# Substitutions in a minibinder against 4-coumarate--CoA ligase-like 7

The target is 4-coumarate--CoA ligase-like 7 from Lymnaeoidea.

Target sequence, possibly a single domain: MSPTKTNNIIILSGIVLIYPVWIEEPLLAHQDIVEVKAVPVPDSFNVNNVCACVVKRPESTLSEDDVKEIVNTILTPGGSDYITIDHVLFFEDELPNVKRLELSQLAAKMLGKC

Starting sequence of the 88-residue minibinder: PPSPEEELEILEKILKILVELLKNNEDNEEIISELIKKIIKYYKYVLEENEEFSDEEIERYVMEYNKVAKKYIKIRRKYKKKKKKKKQ

A model of the two together, with the target as the first chain:
Amino acid sequence: MSPTKTNNIIILSGIVLIYPVWIEEPLLAHQDIVEVKAVPVPDSFNVNNVCACVVKRPESTLSEDDVKEIVNTILTPGGSDYITIDHVLFFEDELPNVKRLELSQLAAKMLGKC
Amino acid sequence: PPSPEEELEILEKILKILVELLKNNEDNEEIISELIKKIIKYYKYVLEENEEFSDEEIERYVMEYNKVAKKYIKIRRKYKKKKKKKKQ
Repeated sequence: MSPTKTNNIIILSGIVLIYPVWIEEPLLAHQDIVEVKAVPVPDSFNVNNVCACVVKRPESTLSEDDVKEIVNTILTPGGSDYITIDHVLFFEDELPNVKRLELSQLAAKMLGKC
Repeated sequence: PPSPEEELEILEKILKILVELLKNNEDNEEIISELIKKIIKYYKYVLEENEEFSDEEIERYVMEYNKVAKKYIKIRRKYKKKKKKKKQ
């Protein structure tokens, strides 16, 4: 699915432009992942890091490290070690029905960054 | 007035020049990096506010821009390593 204008471009590490869908589509291809949104969260060193907000199937044993590995493996073969996921948050049942900015703020609170 | 396409092309040229300047200007790293960050925010703004760009066109611009971003990150990593060694 192509990016849309409602999928805000993220500035990562103060310079790199990414579409959230570049992270979300590979994760959604995984059989255990039901829903995902990628959002920026503040970081004192990188200005922003990326958090994947994920809903997985109840029976899934998928860990945070498993999710990071999926994305980092996909982005790294494309010749870029500068696009990585740093955080994963698991939500029950469904993600909040809010705008990406609001989900970013919630994720930042859950990670203890604000 | 320049078209959005012309604006993006000019901004890309400016970014390439600033990245090359950064490469040879360790002493001015912070101010050059701040200029780069301001250009990037405007680049993003032009991409997002132009109603006539298709999603495919926006993605193509972002991919071309990230080639420049990769060079910037490599230079910043070199300078970070040099500063770490000098603290010894």

All structures and binding outcomes described here are computed predictions, not measurements.

## Candidate 1: glutamate in place of Asp55

Predicted affinity for the Glu55 variant stays about the same. Asp55, in binder helix 3, rests against target Thr4, whereas the longer glutamate keeps the charge but finds no lasting partner. Elsewhere, binder Ile40, Glu48 and Lys70 gain packing against target Leu17, Ile9 and Asp81, respectively, with no net benefit. The starting design remains the parent sequence, the one from which the next candidate is made.

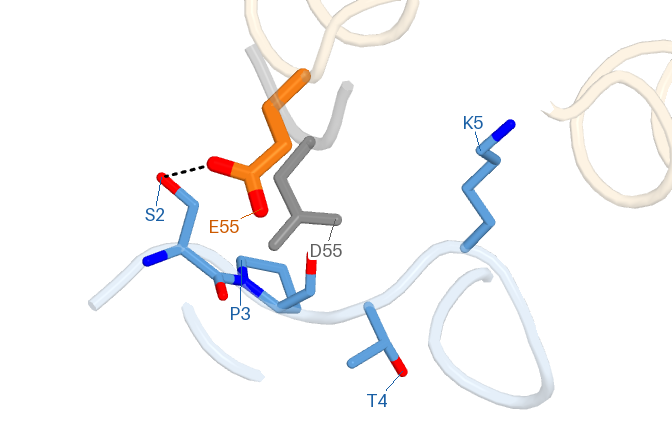
Glutamate (orange) in place of binder Asp55 (gray), with target Ser2, Pro3, Thr4 and Lys5 in blue. Only one of the repeated predictions is pictured each time, with dashes for its possible hydrogen bonds; some don't hold up in repeat predictions, and the text doesn't count them.

## Candidate 2: tyrosine in place of Ile40, glutamine in place of Tyr65, leucine in place of Lys80

After these substitutions, the binder shows a predicted loss in affinity relative to the parent sequence. In the parent, Ile40 of helix 2 and Tyr65 of helix 3 both meet target Ile15. Tyr65 also hydrogen-bonds to that residue's backbone and covers target Val16 and Leu17, while binder Lys80 reaches target Phe45. The variant cannot be placed reliably on the target, and the loss cannot be assigned to one substitution.

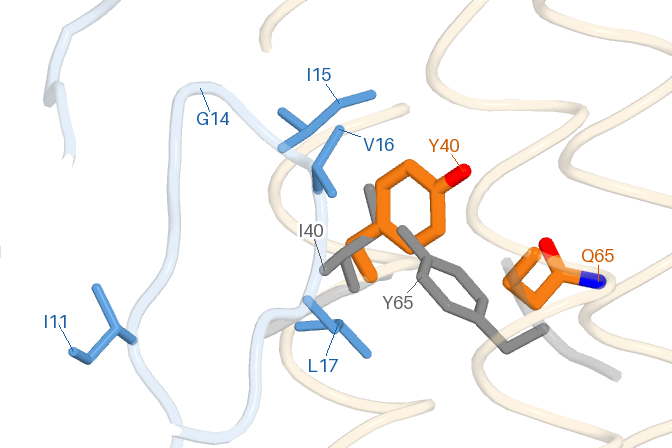
Tyrosine and glutamine in place of binder Ile40 and Tyr65, with target Ile15, Val16 and Leu17.

## Candidate 3: isoleucine in place of Val62, alanine in place of Lys80

With Ile62 and Ala80 on the binder, modelled binding is flat against the parent sequence. Isoleucine keeps the valine's contacts with target Leu17 and Trp22 and also reaches target Ile9. Farther along helix 3, the short alanine gives up the lysine's contact with target Phe45. The two effects may cancel, or both may be small, and neither substitution is kept.

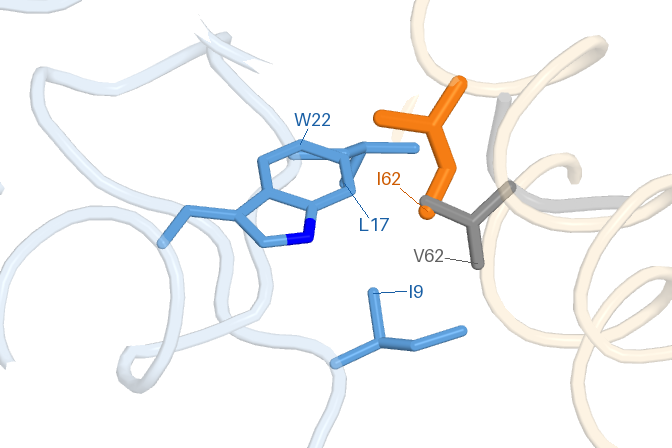
Isoleucine in place of binder Val62, with target Ile9, Leu17 and Trp22.

## Candidate 4: valine in place of Asn66

The Val66 substitution seems to hurt predicted binding. Asn66, in helix 3, hydrogen-bonds to the backbone of Leu17 in a target strand. A valine side chain cannot make that bond, and the variant has no dependable modelled position. Because this substitution stands alone, it suggests that the strand needs a polar partner here despite its hydrophobic side chains.

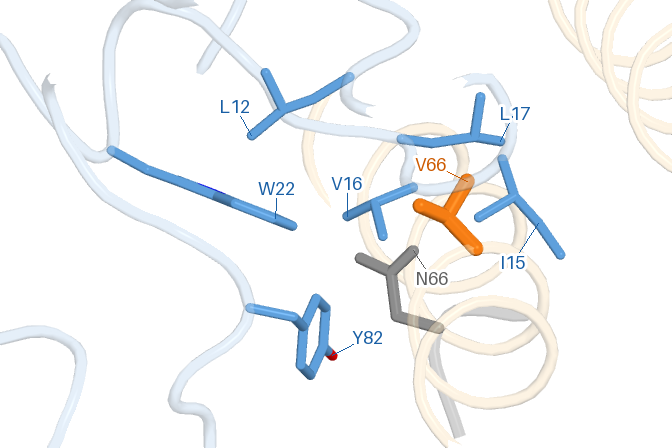
Valine in place of binder Asn66, overlaid on the parent complex near target Val16, Leu17 and Tyr82.

## Candidate 5: arginine in place of Glu48, tryptophan in place of Tyr72, isoleucine in place of Lys80

Predicted affinity for this triple variant goes down. In the parent sequence, Glu48 of helix 2 hydrogen-bonds to the backbone of target Ile9, and binder Tyr72 and Lys80 lie against target Ile15 and Phe45, respectively. Arginine reverses the charge and cannot accept a hydrogen bond as glutamate does, while tryptophan needs more room than tyrosine. Either could matter, but the variant's placement is too uncertain to tell.

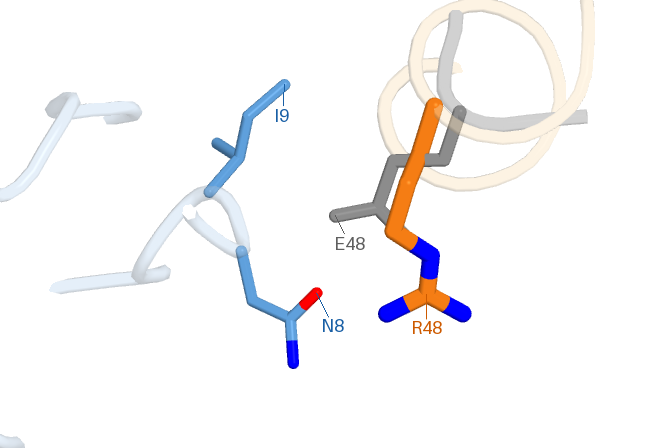
Arginine in place of binder Glu48, overlaid on the parent complex near target Asn8 and Ile9.

## Candidate 6: proline in place of Val62, tyrosine in place of Asn66, lysine in place of Arg77

After these helix 3 substitutions, the binder is expected to lose affinity relative to the parent sequence. No reliable complex emerges. Proline probably distorts the helix where Val62 meets target Leu17 and Trp22, and tyrosine is likely too large to reproduce the backbone bond made by Asn66. Binder Arg77 only grazes target Asp81 and Tyr82, so its conservative replacement is a less likely cause.

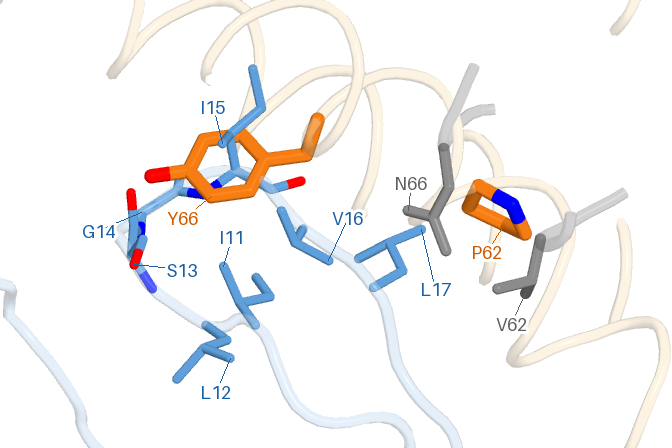
Tyrosine and proline in place of binder Asn66 and Val62, overlaid on the parent complex near target Ile11 through Leu17.

## Candidate 7: leucine in place of Glu48, glutamine in place of Asn66, leucine in place of Lys80

With Leu48, Gln66 and Leu80 on the binder, computed binding is down against the parent sequence. The substitutions affect the hydrogen bonds to the backbone of target Ile9 and Leu17 and the contact with target Phe45, and the new contacts are unresolved. Glutamine retains an amide but holds it one carbon farther out. Reach may therefore matter at position 66, although the loss of Glu48 could also explain the result.

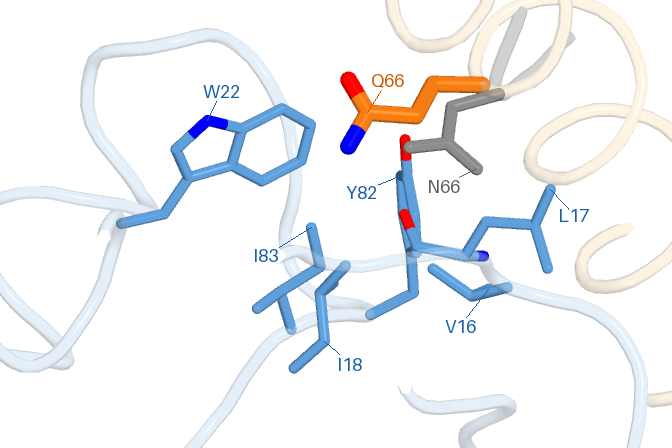
Glutamine in place of binder Asn66, overlaid on the parent complex near target Leu17, Trp22 and Tyr82.

## Candidate 8: threonine in place of Lys37, phenylalanine in place of both Asn66 and Ile73

These substitutions seem to hurt predicted binding. In the parent sequence, Lys37 of helix 2 has no stable target partner, and Ile73 of helix 3 leans on target Tyr82. Aromatic rings might suit that neighbour, but Phe66 cannot supply the side-chain hydrogen bond to target Leu17. The variant has no well-defined binding position, and the three effects cannot be separated.

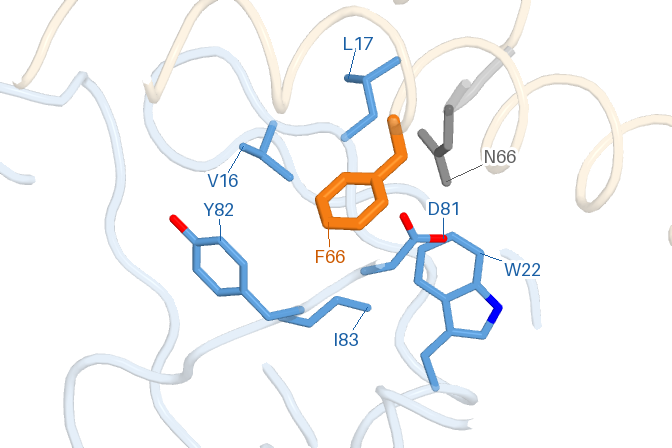
Phenylalanine in place of binder Asn66, with target Val16, Leu17, Trp22 and Tyr82.

## Candidate 9: isoleucine in place of Val62, leucine in place of Asn66, phenylalanine in place of Lys70

Predicted affinity for this more hydrophobic variant goes down, and its placement is uncertain. Ile62 is tolerated in candidate 3, which points toward the other two substitutions. Leucine is close to asparagine in size but lacks the amide that bonds to target Leu17, and phenylalanine replaces a flexible lysine lying against target Tyr82.

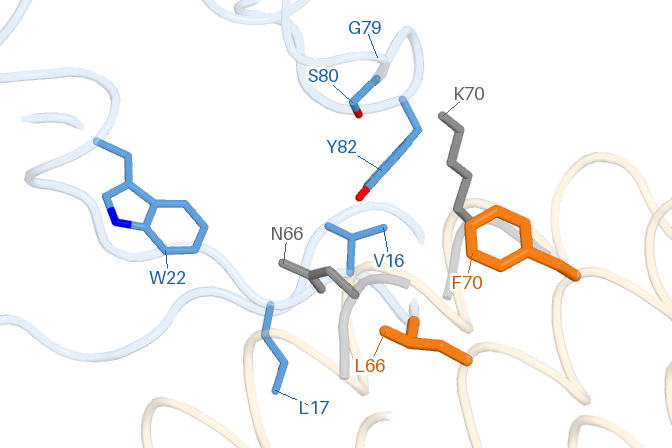
Leucine and phenylalanine in place of binder Asn66 and Lys70, overlaid on the parent complex near target Leu17, Trp22 and Tyr82.

## Candidate 10: serine in place of Glu48

After the Ser48 substitution, the binder shows a computed loss in affinity relative to the parent sequence. Serine can form hydrogen bonds, but it is uncharged and probably too short to reach the backbone of target Ile9 as glutamate does. The variant gives no trustworthy complex to confirm this, though the single substitution indicates that this parent relies on Glu48.

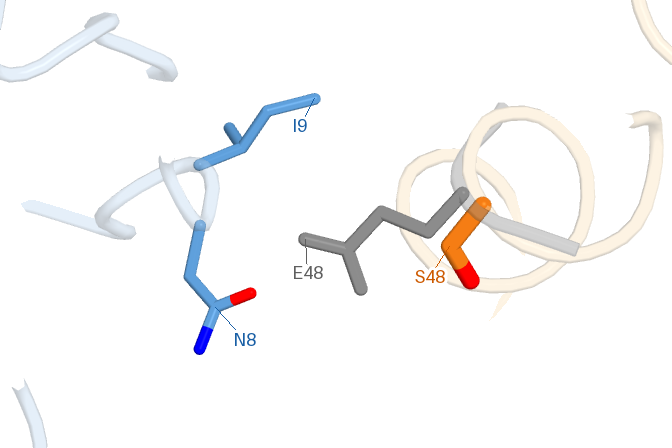
Serine in place of binder Glu48, overlaid on the parent complex near target Asn8 and Ile9.

## Candidate 11: tyrosine in place of Phe53, alanine in place of Tyr65, isoleucine in place of Asn66

With Tyr53, Ala65 and Ile66 on the binder, predicted binding is down against the parent sequence. Phe53, in a binder loop, only brushes target Lys5. The other two substitutions remove the side chains that hydrogen-bond to the backbone of target Ile15 and Leu17. Losing these adjacent anchors is a plausible cause, although the new arrangement is unresolved.

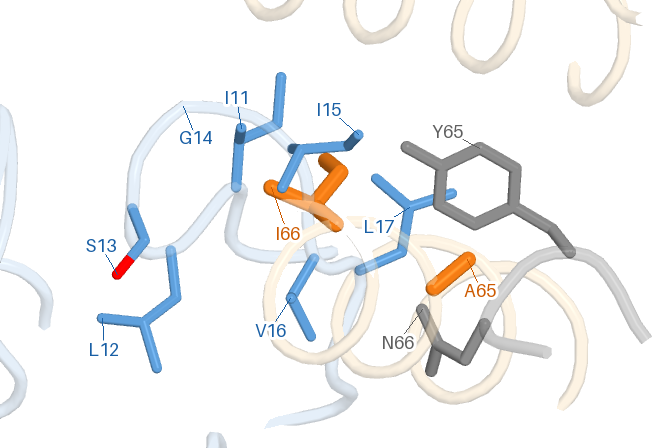
Isoleucine and alanine in place of binder Asn66 and Tyr65, overlaid on the parent complex near target Ile15, Val16 and Leu17.

## Candidate 12: phenylalanine in place of both Leu47 and Asn66

The paired substitution seems to hurt modelled binding. Phe47 adds bulk where the leucine of helix 2 meets target Ile9, and Phe66 again removes the amide that bonds to target Leu17. The variant cannot be positioned with confidence, so the share of each is unknown. The starting design remains the parent sequence.

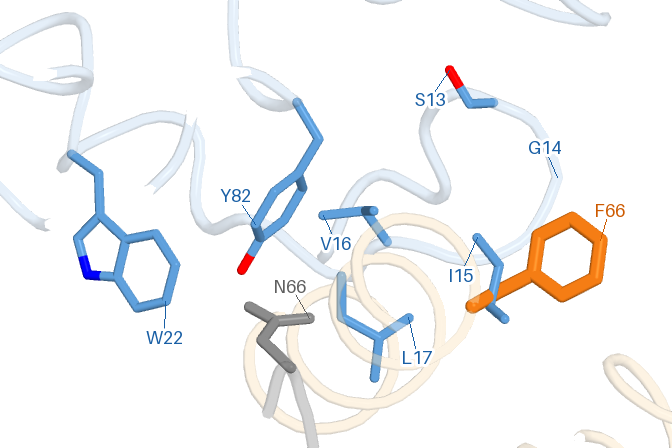
Phenylalanine in place of binder Asn66, overlaid on the parent complex near target Val16, Leu17, Trp22 and Tyr82.

## Candidate 13: tyrosine in place of Glu59

Predicted affinity for the Tyr59 variant goes up sharply. Glu59, in helix 3, lies against target Trp22. Tyrosine keeps that contact and extends to target Pro3 and Tyr19. Binder Val62 also gains contact with target Tyr19, while binder Lys80 leaves target Phe45. An uncharged ring probably suits this patch of aromatic and proline rings better than a carboxylate, which is costly to remove from water. Tyr59 is carried into the new parent sequence.

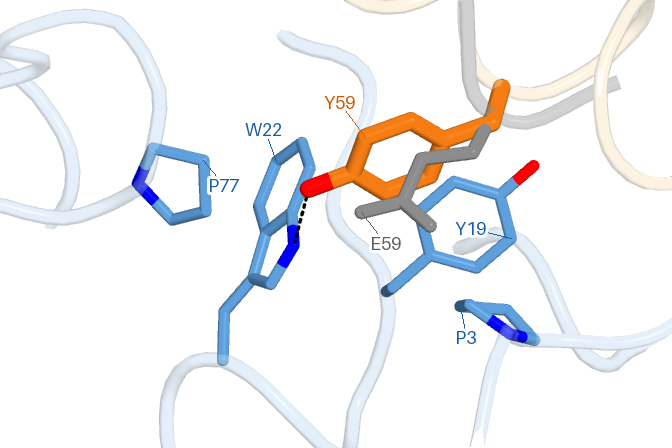
Tyrosine in place of binder Glu59, with target Pro3, Tyr19, Trp22 and Pro77.

## Candidate 14: threonine in place of Ile40

After the Thr40 substitution, the binder shows a large predicted loss in affinity relative to the parent sequence. Ile40 sits against target Leu12 and Ile15 in this parent, and the smaller, more polar threonine holds neither. The binder shifts, with its Lys44 losing packing against target Leu12 and Leu17 as its Asn66 gains packing against Leu17. In this setting, the isoleucine appears to help seat helix 2.

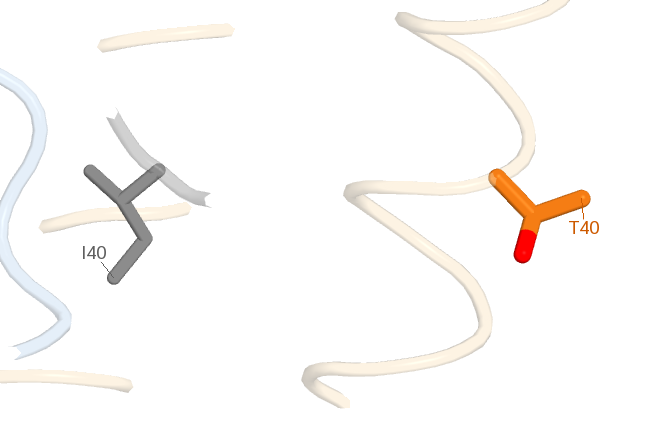
Threonine in place of binder Ile40, with the parent binder overlaid on the new pose and no target residue close enough to draw.

## Candidate 15: asparagine in place of Lys44, aspartate in place of Asn66, methionine in place of Lys70

With Asn44, Asp66 and Met70 on the binder, computed binding is far down against the parent sequence. Asn44 still touches target Leu12 and Leu17 but loses the lysine's packing and backbone hydrogen bond at target Ile10. Asp66 gives up bonds to target Leu17 and Tyr82 for bonds to target Thr76, Gly78, Gly79 and Ser80. Position 70 likewise moves from target Tyr82 to Gly79 and Ser80.

As the binder shifts, its Val62, Met63 and Ala69 lose target Tyr19, Trp22 and Ile15, respectively. Unlike asparagine, aspartate has no side-chain hydrogen-bond donor, which may contribute to the move. The new polar contacts apparently do not repay what is lost.

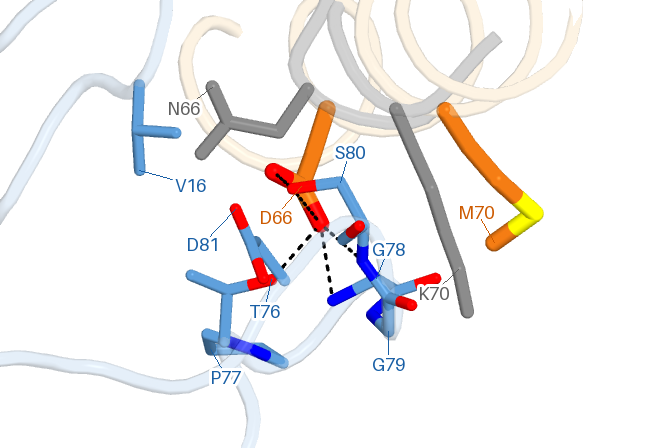
Aspartate and methionine in place of binder Asn66 and Lys70, with target Val16 and Thr76 through Asp81.

## Candidate 16: threonine in place of Ile40, asparagine in place of Tyr65

This pair of substitutions seems to help predicted binding. Asn65 keeps the tyrosine's hydrogen bond to the backbone of target Ile15 and its contact with target Leu17, although it no longer packs against Ile15. Thr40 now holds target Leu12 and Ile15, and binder Lys41 also reaches Leu12.

Thr40 alone is strongly unfavorable in candidate 14, so Asn65 accounts for the difference between the two variants. Removing the bulky ring may let helix 2 settle close enough for a smaller residue to reach the target. Asn65 is not tested alone, and both substitutions enter the parent sequence.

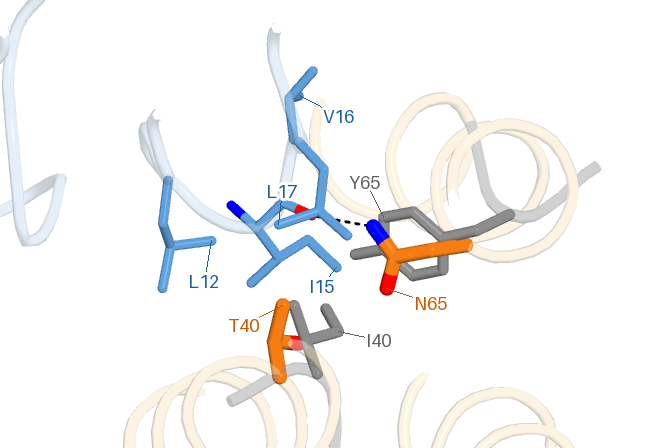
Asparagine and threonine in place of binder Tyr65 and Ile40, with target Leu12, Ile15, Val16 and Leu17.

## Candidate 17: tyrosine in place of Glu48, histidine in place of Glu49, leucine in place of Asp55

Predicted affinity for this variant goes down steeply. In the current parent sequence, these acidic residues only skim the target, Glu48 at target Pro3 and Ile10, Glu49 at target Pro3, and Asp55 at target Lys5. Such light contacts do not explain the loss, and the variant has no reliable placement. The removal of three negative charges may contribute.

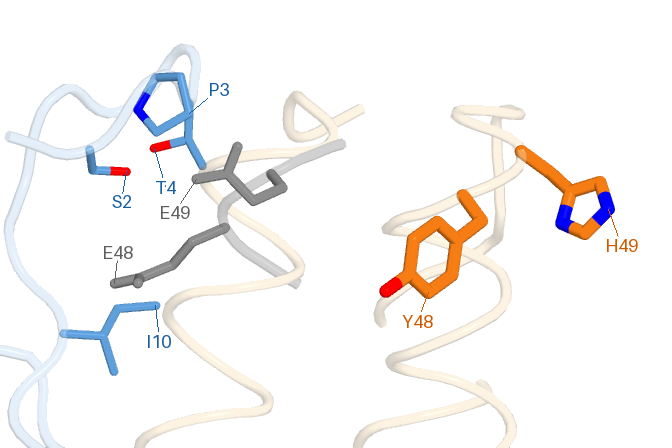
Tyrosine and histidine in place of binder Glu48 and Glu49, overlaid on the parent complex near target Pro3, Thr4 and Ile10.

## Candidate 18: glycine in place of Tyr43

After the Gly43 substitution, the binder is expected to show a large loss in affinity relative to the parent sequence. Tyr43, in helix 2, rests on target Leu17. Glycine removes that side chain entirely and also tends to destabilize helices. With no dependable complex for the variant, both lost packing and a loosened helix remain possible causes.

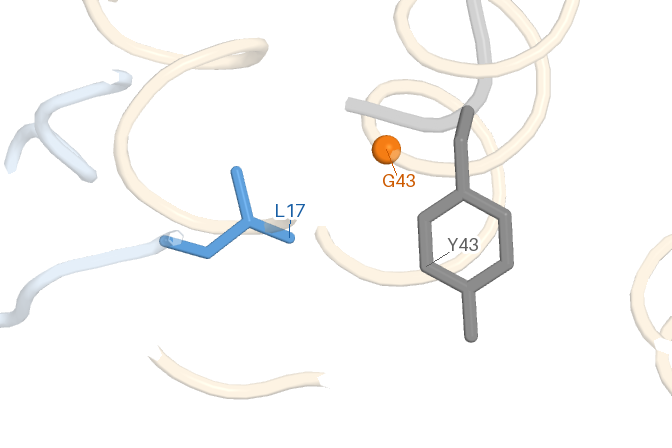
Glycine in place of binder Tyr43, overlaid on the parent complex near target Leu17.

## Candidate 19: serine in place of both Thr40 and Glu51, glutamate in place of Asp55

With Ser40, Ser51 and Glu55 on the binder, predicted binding is up against the parent sequence. Ser40 keeps target Ile15 but releases Leu12. Ser51, in the binder loop, loses the glutamate's contact with target Pro3, and Glu55 lacks the aspartate's faint contact with target Lys5.

These local losses do not explain the gain, which may come from a new hydrogen bond between binder Lys37 and the backbone of target Ser44. Glu55 alone is neutral in the starting design, but no substitution is isolated in this parent. All three are carried forward.

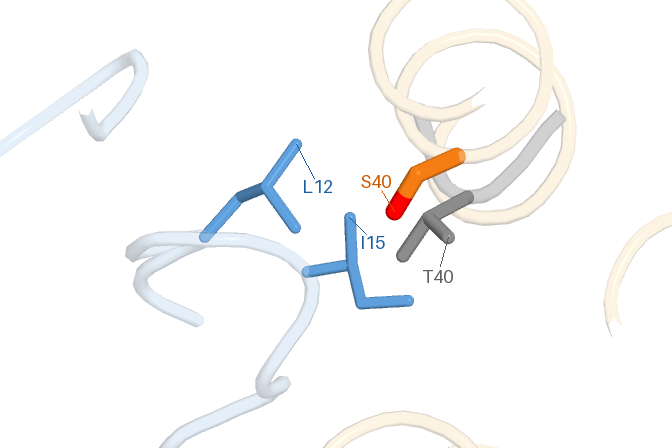
Serine in place of binder Thr40, with target Leu12 and Ile15.

## The final design and what the target favors

Candidate 19 is the best design overall and is predicted to bind far better than the start. It carries Ser40, Ser51, Glu55, Tyr59 and Asn65.

Final sequence: PPSPEEELEILEKILKILVELLKNNEDNEEIISELIKKISKYYKYVLEENSEFSEEEIYRYVMENNKVAKKYIKIRRKYKKKKKKKKQ

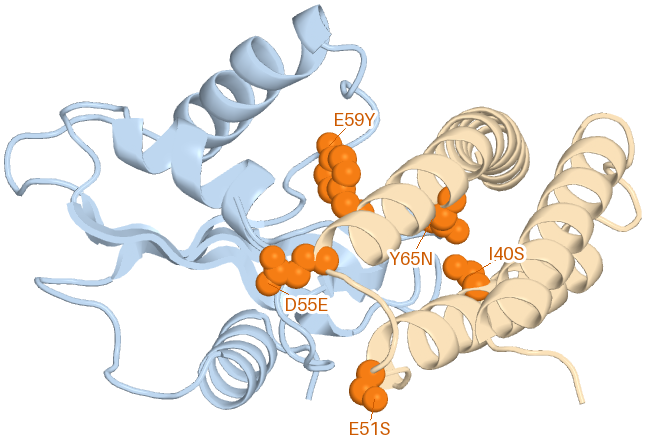
The final complex, with the target in pale blue, the binder in pale orange and the side chains that differ from the start as orange spheres.

The predictions favor a binder that covers the hydrophobic side chains of target Leu12, Ile15, Val16 and Leu17 while hydrogen-bonding to the backbone alongside them. Short, neutral amides at binder positions 65 and 66 supply those bonds. Binder Tyr43, Lys44 and Val62 surround target Leu17, and binder Ile36, Ala69 and Tyr72 cover target Ile15. A small residue at binder position 40 is favored together with Asn65, whereas isoleucine does far better than threonine when Tyr65 is present.

Around this center, the clearest predicted gain comes from an aromatic ring at binder position 59, which meets target Tyr19 in the final complex while binder Met63 covers target Trp22. Binder Lys70 and Ile73 lie against target Tyr82, and the long side chain of binder Lys37 reaches the backbone of target Ser44 and Phe45.

The predictions disfavor replacing binder Asn66. Every candidate that does so fares worse, although only valine is tested alone. They also argue against stripping the side chain from binder Tyr43, shortening Glu48 to serine in the starting design, and replacing the binder's acidic Glu48, Glu49 and Asp55 together.